# Minibinder design against a Streptomyces SRPBCC family protein

Target sequence: MSEQRDGTDPVRRLHVMAAGVRGARVAEHVVPAPFEEVWPVMAALDFLPDLARIRVLGVDGDRIEAVARSRYGFRAHLRGYRRPGWCWMQSRFLIVGLAAVPAPGTDGPATLVALTGGVRVPGRAAVLPFGTLRELHTATRRLEDRMRVRAARPGG

Starting binder sequence: DKEEIEAKAKAYRKFYKLWKKERKANKDVPAKEFAKKFLKRFRKYLKEEGLAKTRAERKEAAEDFLILIAFGDGLFDAADEVIEEEF

The predicted pose of the binder on its target:
Amino acid sequence: MSEQRDGTDPVRRLHVMAAGVRGARVAEHVVPAPFEEVWPVMAALDFLPDLARIRVLGVDGDRIEAVARSRYGFRAHLRGYRRPGWCWMQSRFLIVGLAAVPAPGTDGPATLVALTGGVRVPGRAAVLPFGTLRELHTATRRLEDRMRVRAARPGG
Amino acid sequence: DKEEIEAKAKAYRKFYKLWKKERKANKDVPAKEFAKKFLKRFRKYLKEEGLAKTRAERKEAAEDFLILIAFGDGLFDAADEVIEEEF
């Protein structure tokens, strides 16, 4: 088993869960930074501009609760599970999934990141992704930009 | 391994349809009891189909399936109890 653990790698796990949710899409990106630097930035949950803001309310072991607030005043109370490299949160109508795993890099350590999300609309069988694949890729590239700016700035 | 991911996802979608149908027909069964019995069938299916080869992988897949179902159907407390007891 190429995994050094008893479970599935987090990115593969995210794809399986997203595929089980009709209409959800997954965007992947390789960030040229080590997992230990990338995951904390992802776990801050502040790189998702199309959701106005996600704020963590509490954590109990792997369990996480948060509120998502749109700029239009809508609120969603999210519940889910978060651990290193994996976070899946949802309410009745909002789904957010994040995954990260170390990956081979060309010029040093790299991390494969993945993102999924969507909105359940009453009366529809499939979720509406909260972003097209293009918008999900934008979010993952925004993450890369944050990592690159952090690495570069102090040396000016 | 895209084929493996798709095969697992197909199992999730199949069992999600079964869950919705059977849950509707068994609304009087406590959610925790219903989920435990249903997950036993799901884990057996994964094993028989070779979709999750280790016990740890089957446990993880069942936990993920339960998370998808419970949060979609508003069964958060029952799901948390099952996860604490079974996983």

The site on this Streptomyces SRPBCC family protein combined a helix, bearing target R12, R13, V16, M17 and A19, with strands bearing target R63, R79, Y81, W86, W88 and Q90. It offered nonpolar and aromatic surface among many arginines. The 87-residue binder began with helix 1 against the target helix, helix 3 spanning helix and strands, and helix 4 on the strands.

Nothing was measured in a lab: the structures and the effects were all computed predictions. Each step mutated the current lead, meaning the best design up to that point. Residues below belong to the binder unless marked as the target's.

1. E57->I with D64->F left the predicted hold on the target far looser than that of the starting design. In helix 3, D64 had lain against target R13 and M17 and formed a salt bridge with that arginine, while E57 only grazed target D6 and T8. The variant could not be placed reliably. Replacing a paired charge with a bulky ring was a plausible cause, and the starting design stayed.

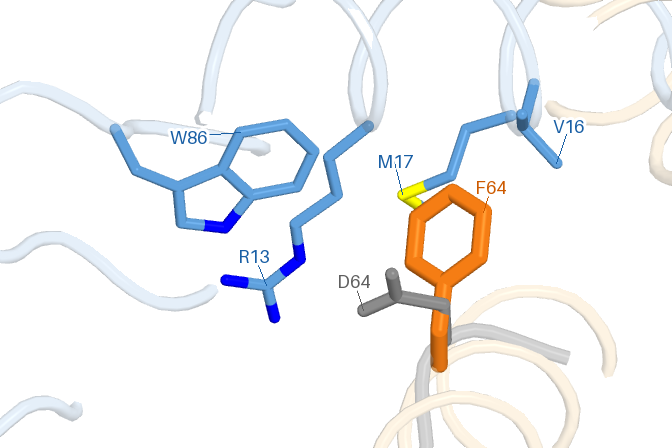
D64->F overlaid on the earlier pose, with the old side chain gray, the new one orange and target R13, V16, M17 and W86 blue. Only one of the repeated predictions is pictured each time, with dashes for its possible hydrogen bonds; the text goes by what most predictions agree on, which may be fewer bonds.

2. The modelled grip of the I5->L, D64->F variant loosened sharply. In helix 1, I5 had rested on target R12, H15 and V16, and again no dependable pose emerged. D64->F was common to both discarded variants, which made it the likelier culprit, although it was never tried alone.

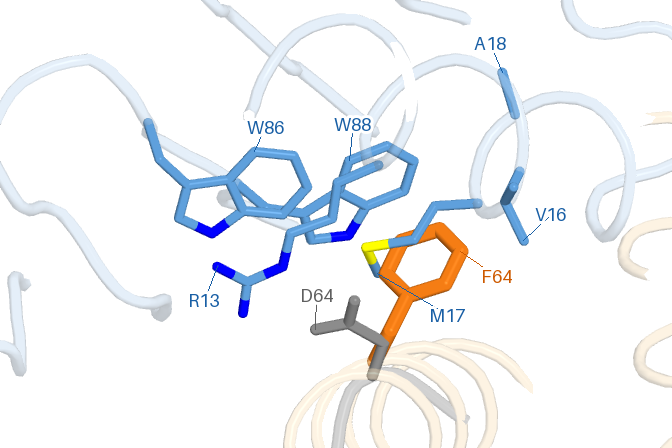
D64->F overlaid on the earlier pose, near target R13, M17, W86 and W88.

3. The predicted binding verdict on E57->S with D64->E was that it worsened. S57 had no lasting contact, and E64 kept the same partners as the aspartate, salt bridge included. The extra methylene of glutamate may have fitted less well, but the contacts did not show why. Neither mutation was kept.

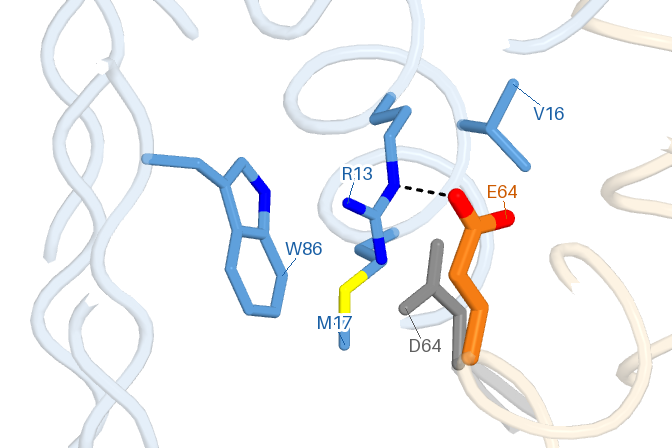
D64->E beside target R13, V16, M17 and W86.

4. Carrying F71->Y and E84->R, the binder was predicted to attach more firmly. In the loop after helix 3, F71 had leaned on target Q90, and Y71 also reached target R79, S91 and R92. In helix 4, E84 had only brushed target R63, whereas R84 formed a salt bridge with target D60 despite the like charge of target R63 nearby. Either mutation could have supplied the gain, and both entered the current lead.

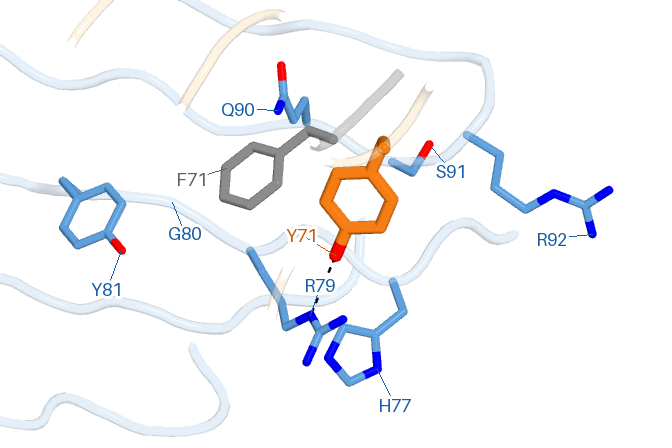
F71->Y among target R79, Q90, S91 and R92.

5. I83->F with R84->F left the computed hold much looser than that of the current lead. I83 had sat against target Y81, and R84 had paired with target D60. The pose shifted, leaving F83 skimming target F74 and R75, and F84 skimming target G73. K8 gained a hydrogen bond to target T8, but E63 lost its salt bridge to target R83. Adjacent rings apparently suited this part of helix 4 poorly, and both were dropped.

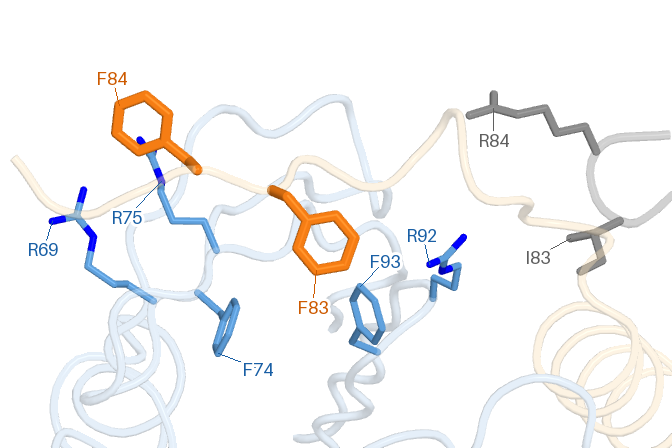
I83->F and R84->F, with the old binder overlaid on the new pose, near target R69, F74 and R75.

6. The predicted grip of the E63->Y, A70->I variant neither tightened nor loosened appreciably. Position 63 in helix 3 traded salt bridges with target R13 and R83 for packing against target Y81, and I70 in the loop found no stable partner. L68 picked up target V21 and F76 target S91, while I67 lost target M17 and its backbone hydrogen bond to target Q90. Gains and losses may have cancelled, and the current lead stood.

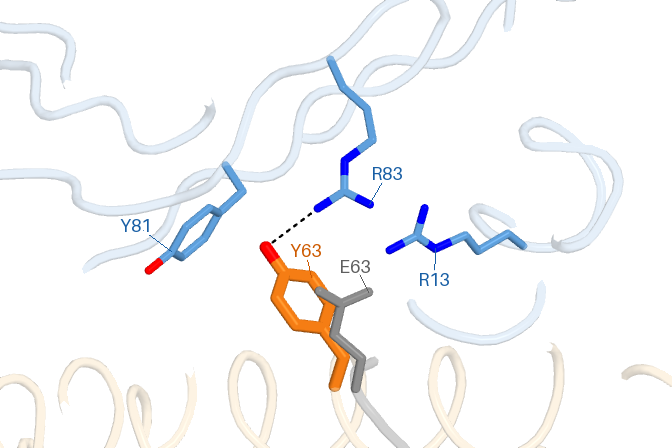
E63->Y with target R13, Y81 and R83.

7. For K8->L with Y71->F, the computed verdict was improved binding. L8 in helix 1 met target V16 as the lysine had, but leucine offers a wholly nonpolar partner for valine. F71 lay against target R79, Y81 and Q90, giving up target S91 and R92. A better hydrophobic match at position 8 was a reasonable but unisolated explanation. This variant became the current lead.

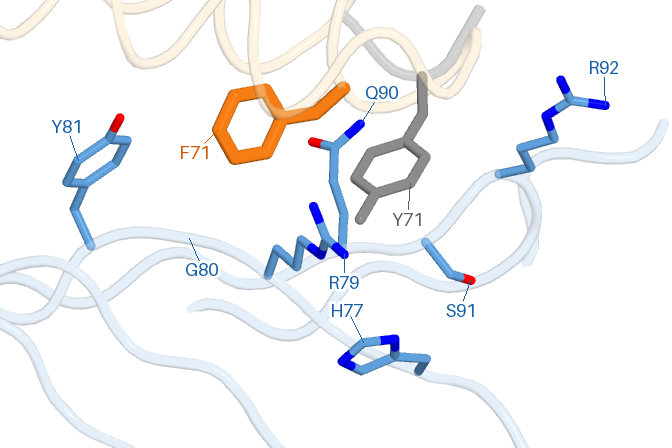
Y71->F among target R79, Y81, Q90, S91 and R92.

8. With F76->Y and R84->E, the binder was expected to attach far less firmly. Either ring at position 76 in helix 4 rested on target R79. R84 had been only lightly touching target D60, D62 and R63, and E84 held no contact. L68 also lost a backbone hydrogen bond to target R120. Repulsion between glutamate and the target aspartates may have contributed, though the contacts hardly explained so large a drop. The pair was discarded.

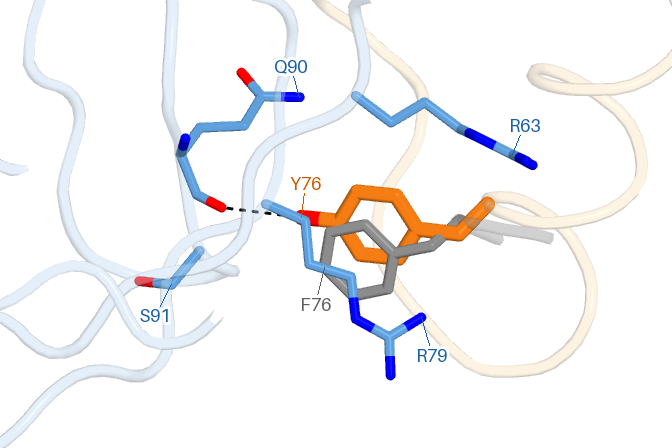
F76->Y near target R63, R79, Q90 and S91.

9. Y16->M with F71->Y left the modelled hold tighter. Position 16 in helix 1 stayed peripheral, grazing target R120 before and target G20 after. Y71 kept target Q90 and exchanged target R79 and Y81 for target R92 and R120. F76 spread onto target G80 and Y81, and L68 moved from target G20 to target W88, although E63 and D64 lost some contact with target R13. Both mutations joined the current lead. Swaps in either direction at position 71 had now accompanied gains, so neither ring was clearly superior.

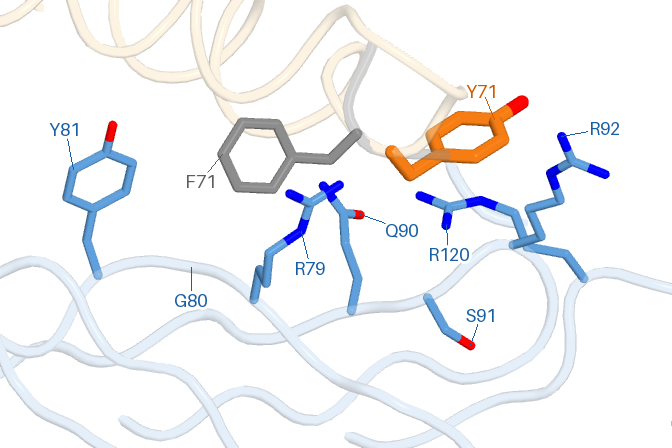
F71->Y with target R79, Y81, Q90, R92 and R120.

10. The computed grip of the A70->V, F76->Y variant loosened. V70 merely brushed target Q90, as alanine had. F76 had covered target R63, R79, G80 and Y81, but Y76 retained only target R79. That smaller footprint on the strands probably mattered, and the current lead was unchanged.

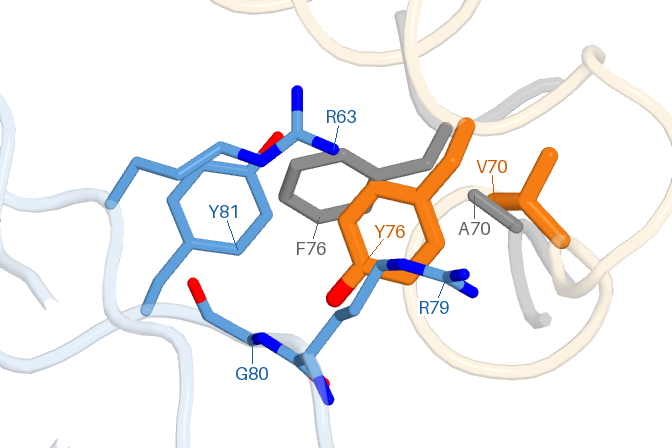
F76->Y and A70->V, shown with target R63, R79, G80 and Y81.

11. The verdict on L68->Y with F76->Q was worse predicted binding. In helix 3, L68 had nestled against target W88. Y68 lay on target V21 and R120 instead, keeping the backbone hydrogen bond to target Q90 but not that to target R120. Q76 reached only target R79, and I67 came away from target M17, W86 and W88. A new salt bridge from D80 to target R79 apparently could not repay the lost hydrophobic packing. Neither mutation was retained.

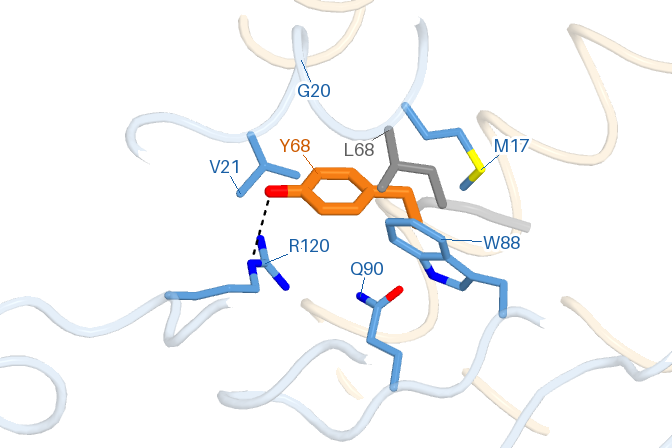
L68->Y among target M17, V21, W88, Q90 and R120.

12. Carrying D1->A and R13->K, the binder was predicted to attach less firmly. A1 lost the faint contact of the N-terminal aspartate with target R12. In helix 1, K13 reproduced the arginine's hydrogen bond to the backbone of target A19 and its packing against target G20. The contacts left this decline unexplained, and the current lead stayed.

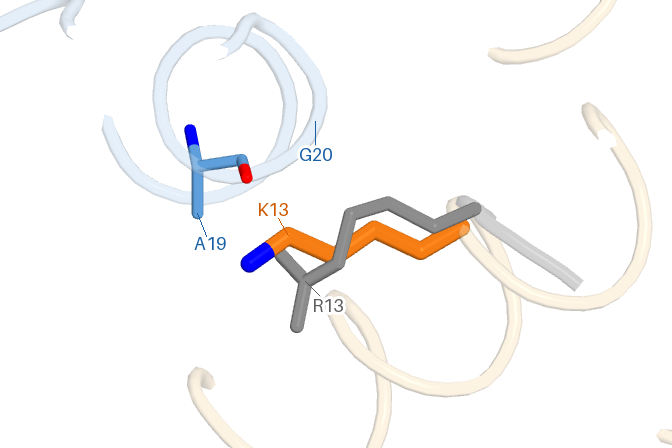
Binder R13->K beside target A19 and G20.

13. K36->R with L75->E left the predicted hold looser. Neither position 36 in helix 2 nor position 75 in helix 4 engaged the target before or after, and E63 and D64 actually regained contacts with target R13. The cause may have lain within the binder, since a charge in place of leucine can unsettle a helical bundle. Both mutations were set aside.

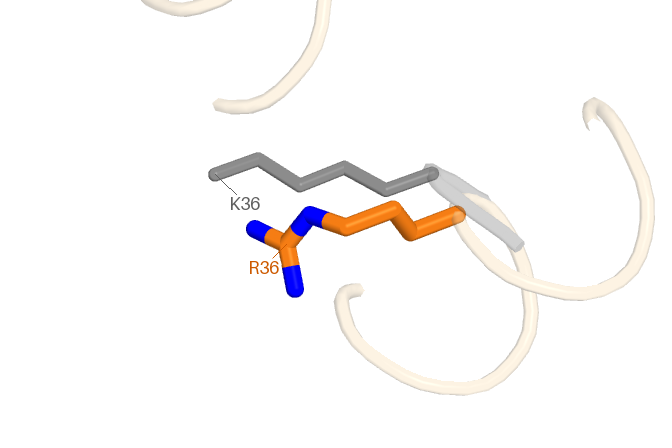
K36->R, with no target residue near enough to be drawn.

14. The modelled grip of the R13->V, F76->W variant slackened. Valine has no side-chain donor, so the hydrogen bond to the backbone of target A19 disappeared, and V13 scarcely reached target G20. W76 covered target R79, G80 and Y81 but not target R63. I67 lost target W86, and L68 and Y71 lost contacts with target Q90. Either mutation could have been responsible, and neither was kept.

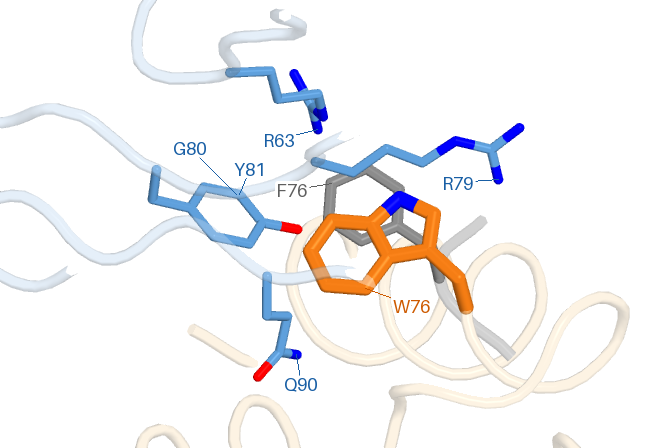
F76->W with target R63, R79, G80, Y81 and Q90.

15. For D1->W with I67->Y, the computed verdict was much worse binding. W1 gained packing against target R12. I67 in helix 3 had fitted among target M17, Y81, W86 and W88, and of these Y67 kept only target Y81, adding a hydrogen bond to it. Helix 1 also lost contacts with target V16 and A19. Tyrosine was probably too long and polar for the hydrophobic patch, though W1 may have shared the blame. The current lead stood.

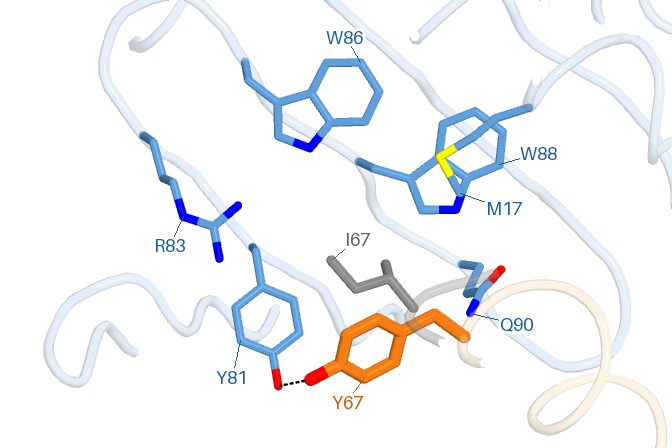
I67->Y among target M17, Y81, W86 and W88.

16. With M16->I and F76->Y, the binder was expected to attach about as firmly as the current lead. I16 settled against target G20. Y76 lay on target R63 and R79 and formed hydrogen bonds to target R63 and the backbone of target G80. D73 gained a salt bridge to target R79, while A9 lost target A19. Tyrosine may have been tolerated because it found polar partners, unlike in steps 8 and 10, or I16 may have offset a cost. The variant was not adopted.

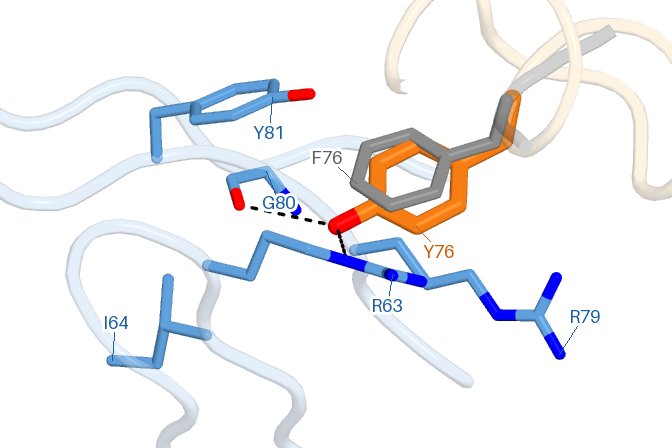
F76->Y beside target R63, R79, G80 and Y81.

17. D73->Y with D77->Y left the computed hold looser. D73 in the loop had formed a salt bridge with target R92, and D77 in helix 4 with target R63. Y73 leaned on target R79, and Y77 only skimmed target E65 and R79. Neutral rings seemed a poor substitute for carboxylates on this arginine-rich surface, and the aspartates stayed.

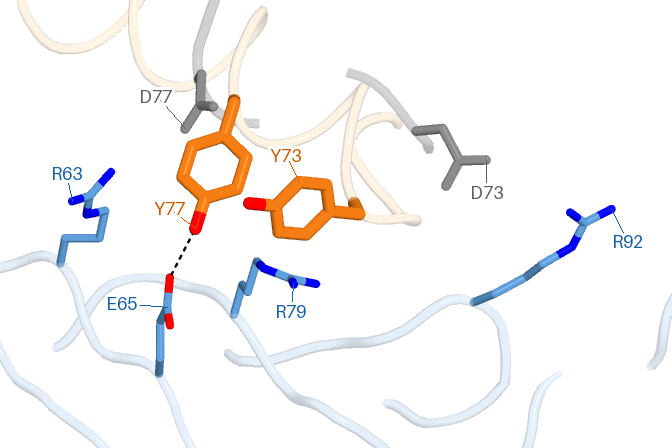
D77->Y and D73->Y near target R63, E65, R79 and R92.

18. The predicted grip of the D1->F, A9->L variant loosened greatly. F1 made no lasting contact. L9 in helix 1 touched target V16 as well as target A19, the alanine's partner, but I5 lost target H15, binder R13 lost its hydrogen bond to target A19, and I67 lost target W86. The larger side chain may have wedged the helices apart, although its effect was not separated from that of F1. Both were dropped.

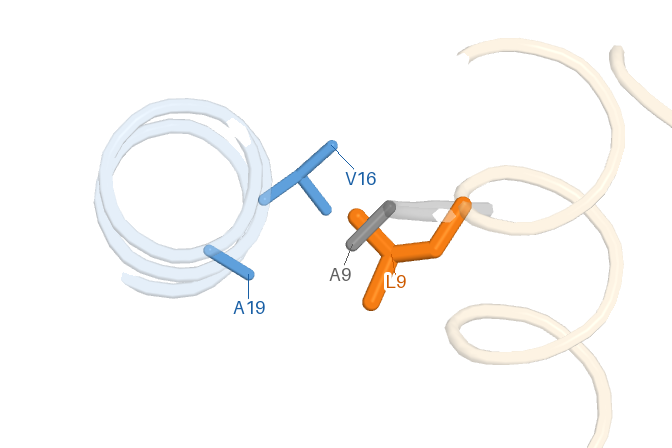
A9->L facing target V16 and A19.

The best design was the one from step 9, which carried K8->L, Y16->M, F71->Y and E84->R relative to the start. It was predicted to bind far better than the starting design, with a confidently modelled interface.

Final binder sequence: DKEEIEALAKAYRKFMKLWKKERKANKDVPAKEFAKKFLKRFRKYLKEEGLAKTRAERKEAAEDFLILIAYGDGLFDAADEVIREEF

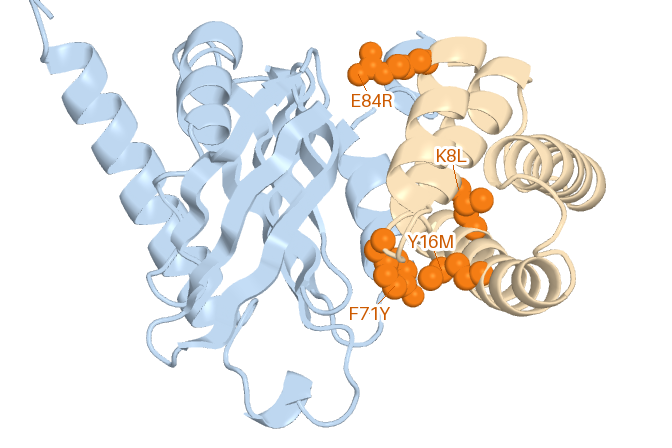
The final complex, with the target pale blue, the binder pale orange and side chains that differ from the start as orange spheres.

Because mutations always came in pairs, preferences at single positions remained inferences. At the centre, the predictions favored aliphatic side chains: I67 among target M17, Y81, W86 and W88, and L68 on target W88. On the strands they favored F76 across target R63, R79, G80 and Y81, with I83 beside target Y81. Position 71 accepted either phenylalanine or tyrosine near target Q90. Along the target helix, the favored set was nonpolar I5 and L8 against target V16, a small A9 against target A19, and binder R13 reaching the backbone of target A19.

Around that centre, the predictions favored complementary charge. E4 paired with target R12, E60 and D64 with target R13, E63 with target R83, D73 with target R92, and D77 and D80 with target R63, while R84 met the acidic target D60. The changes to avoid, on these predictions, were aromatic rings in place of D64, D73, D77 or the I83 and R84 pair, extra bulk at positions 9, 67 and 68, and possibly a charge in place of L75. No variant that replaced F76 improved on the current lead.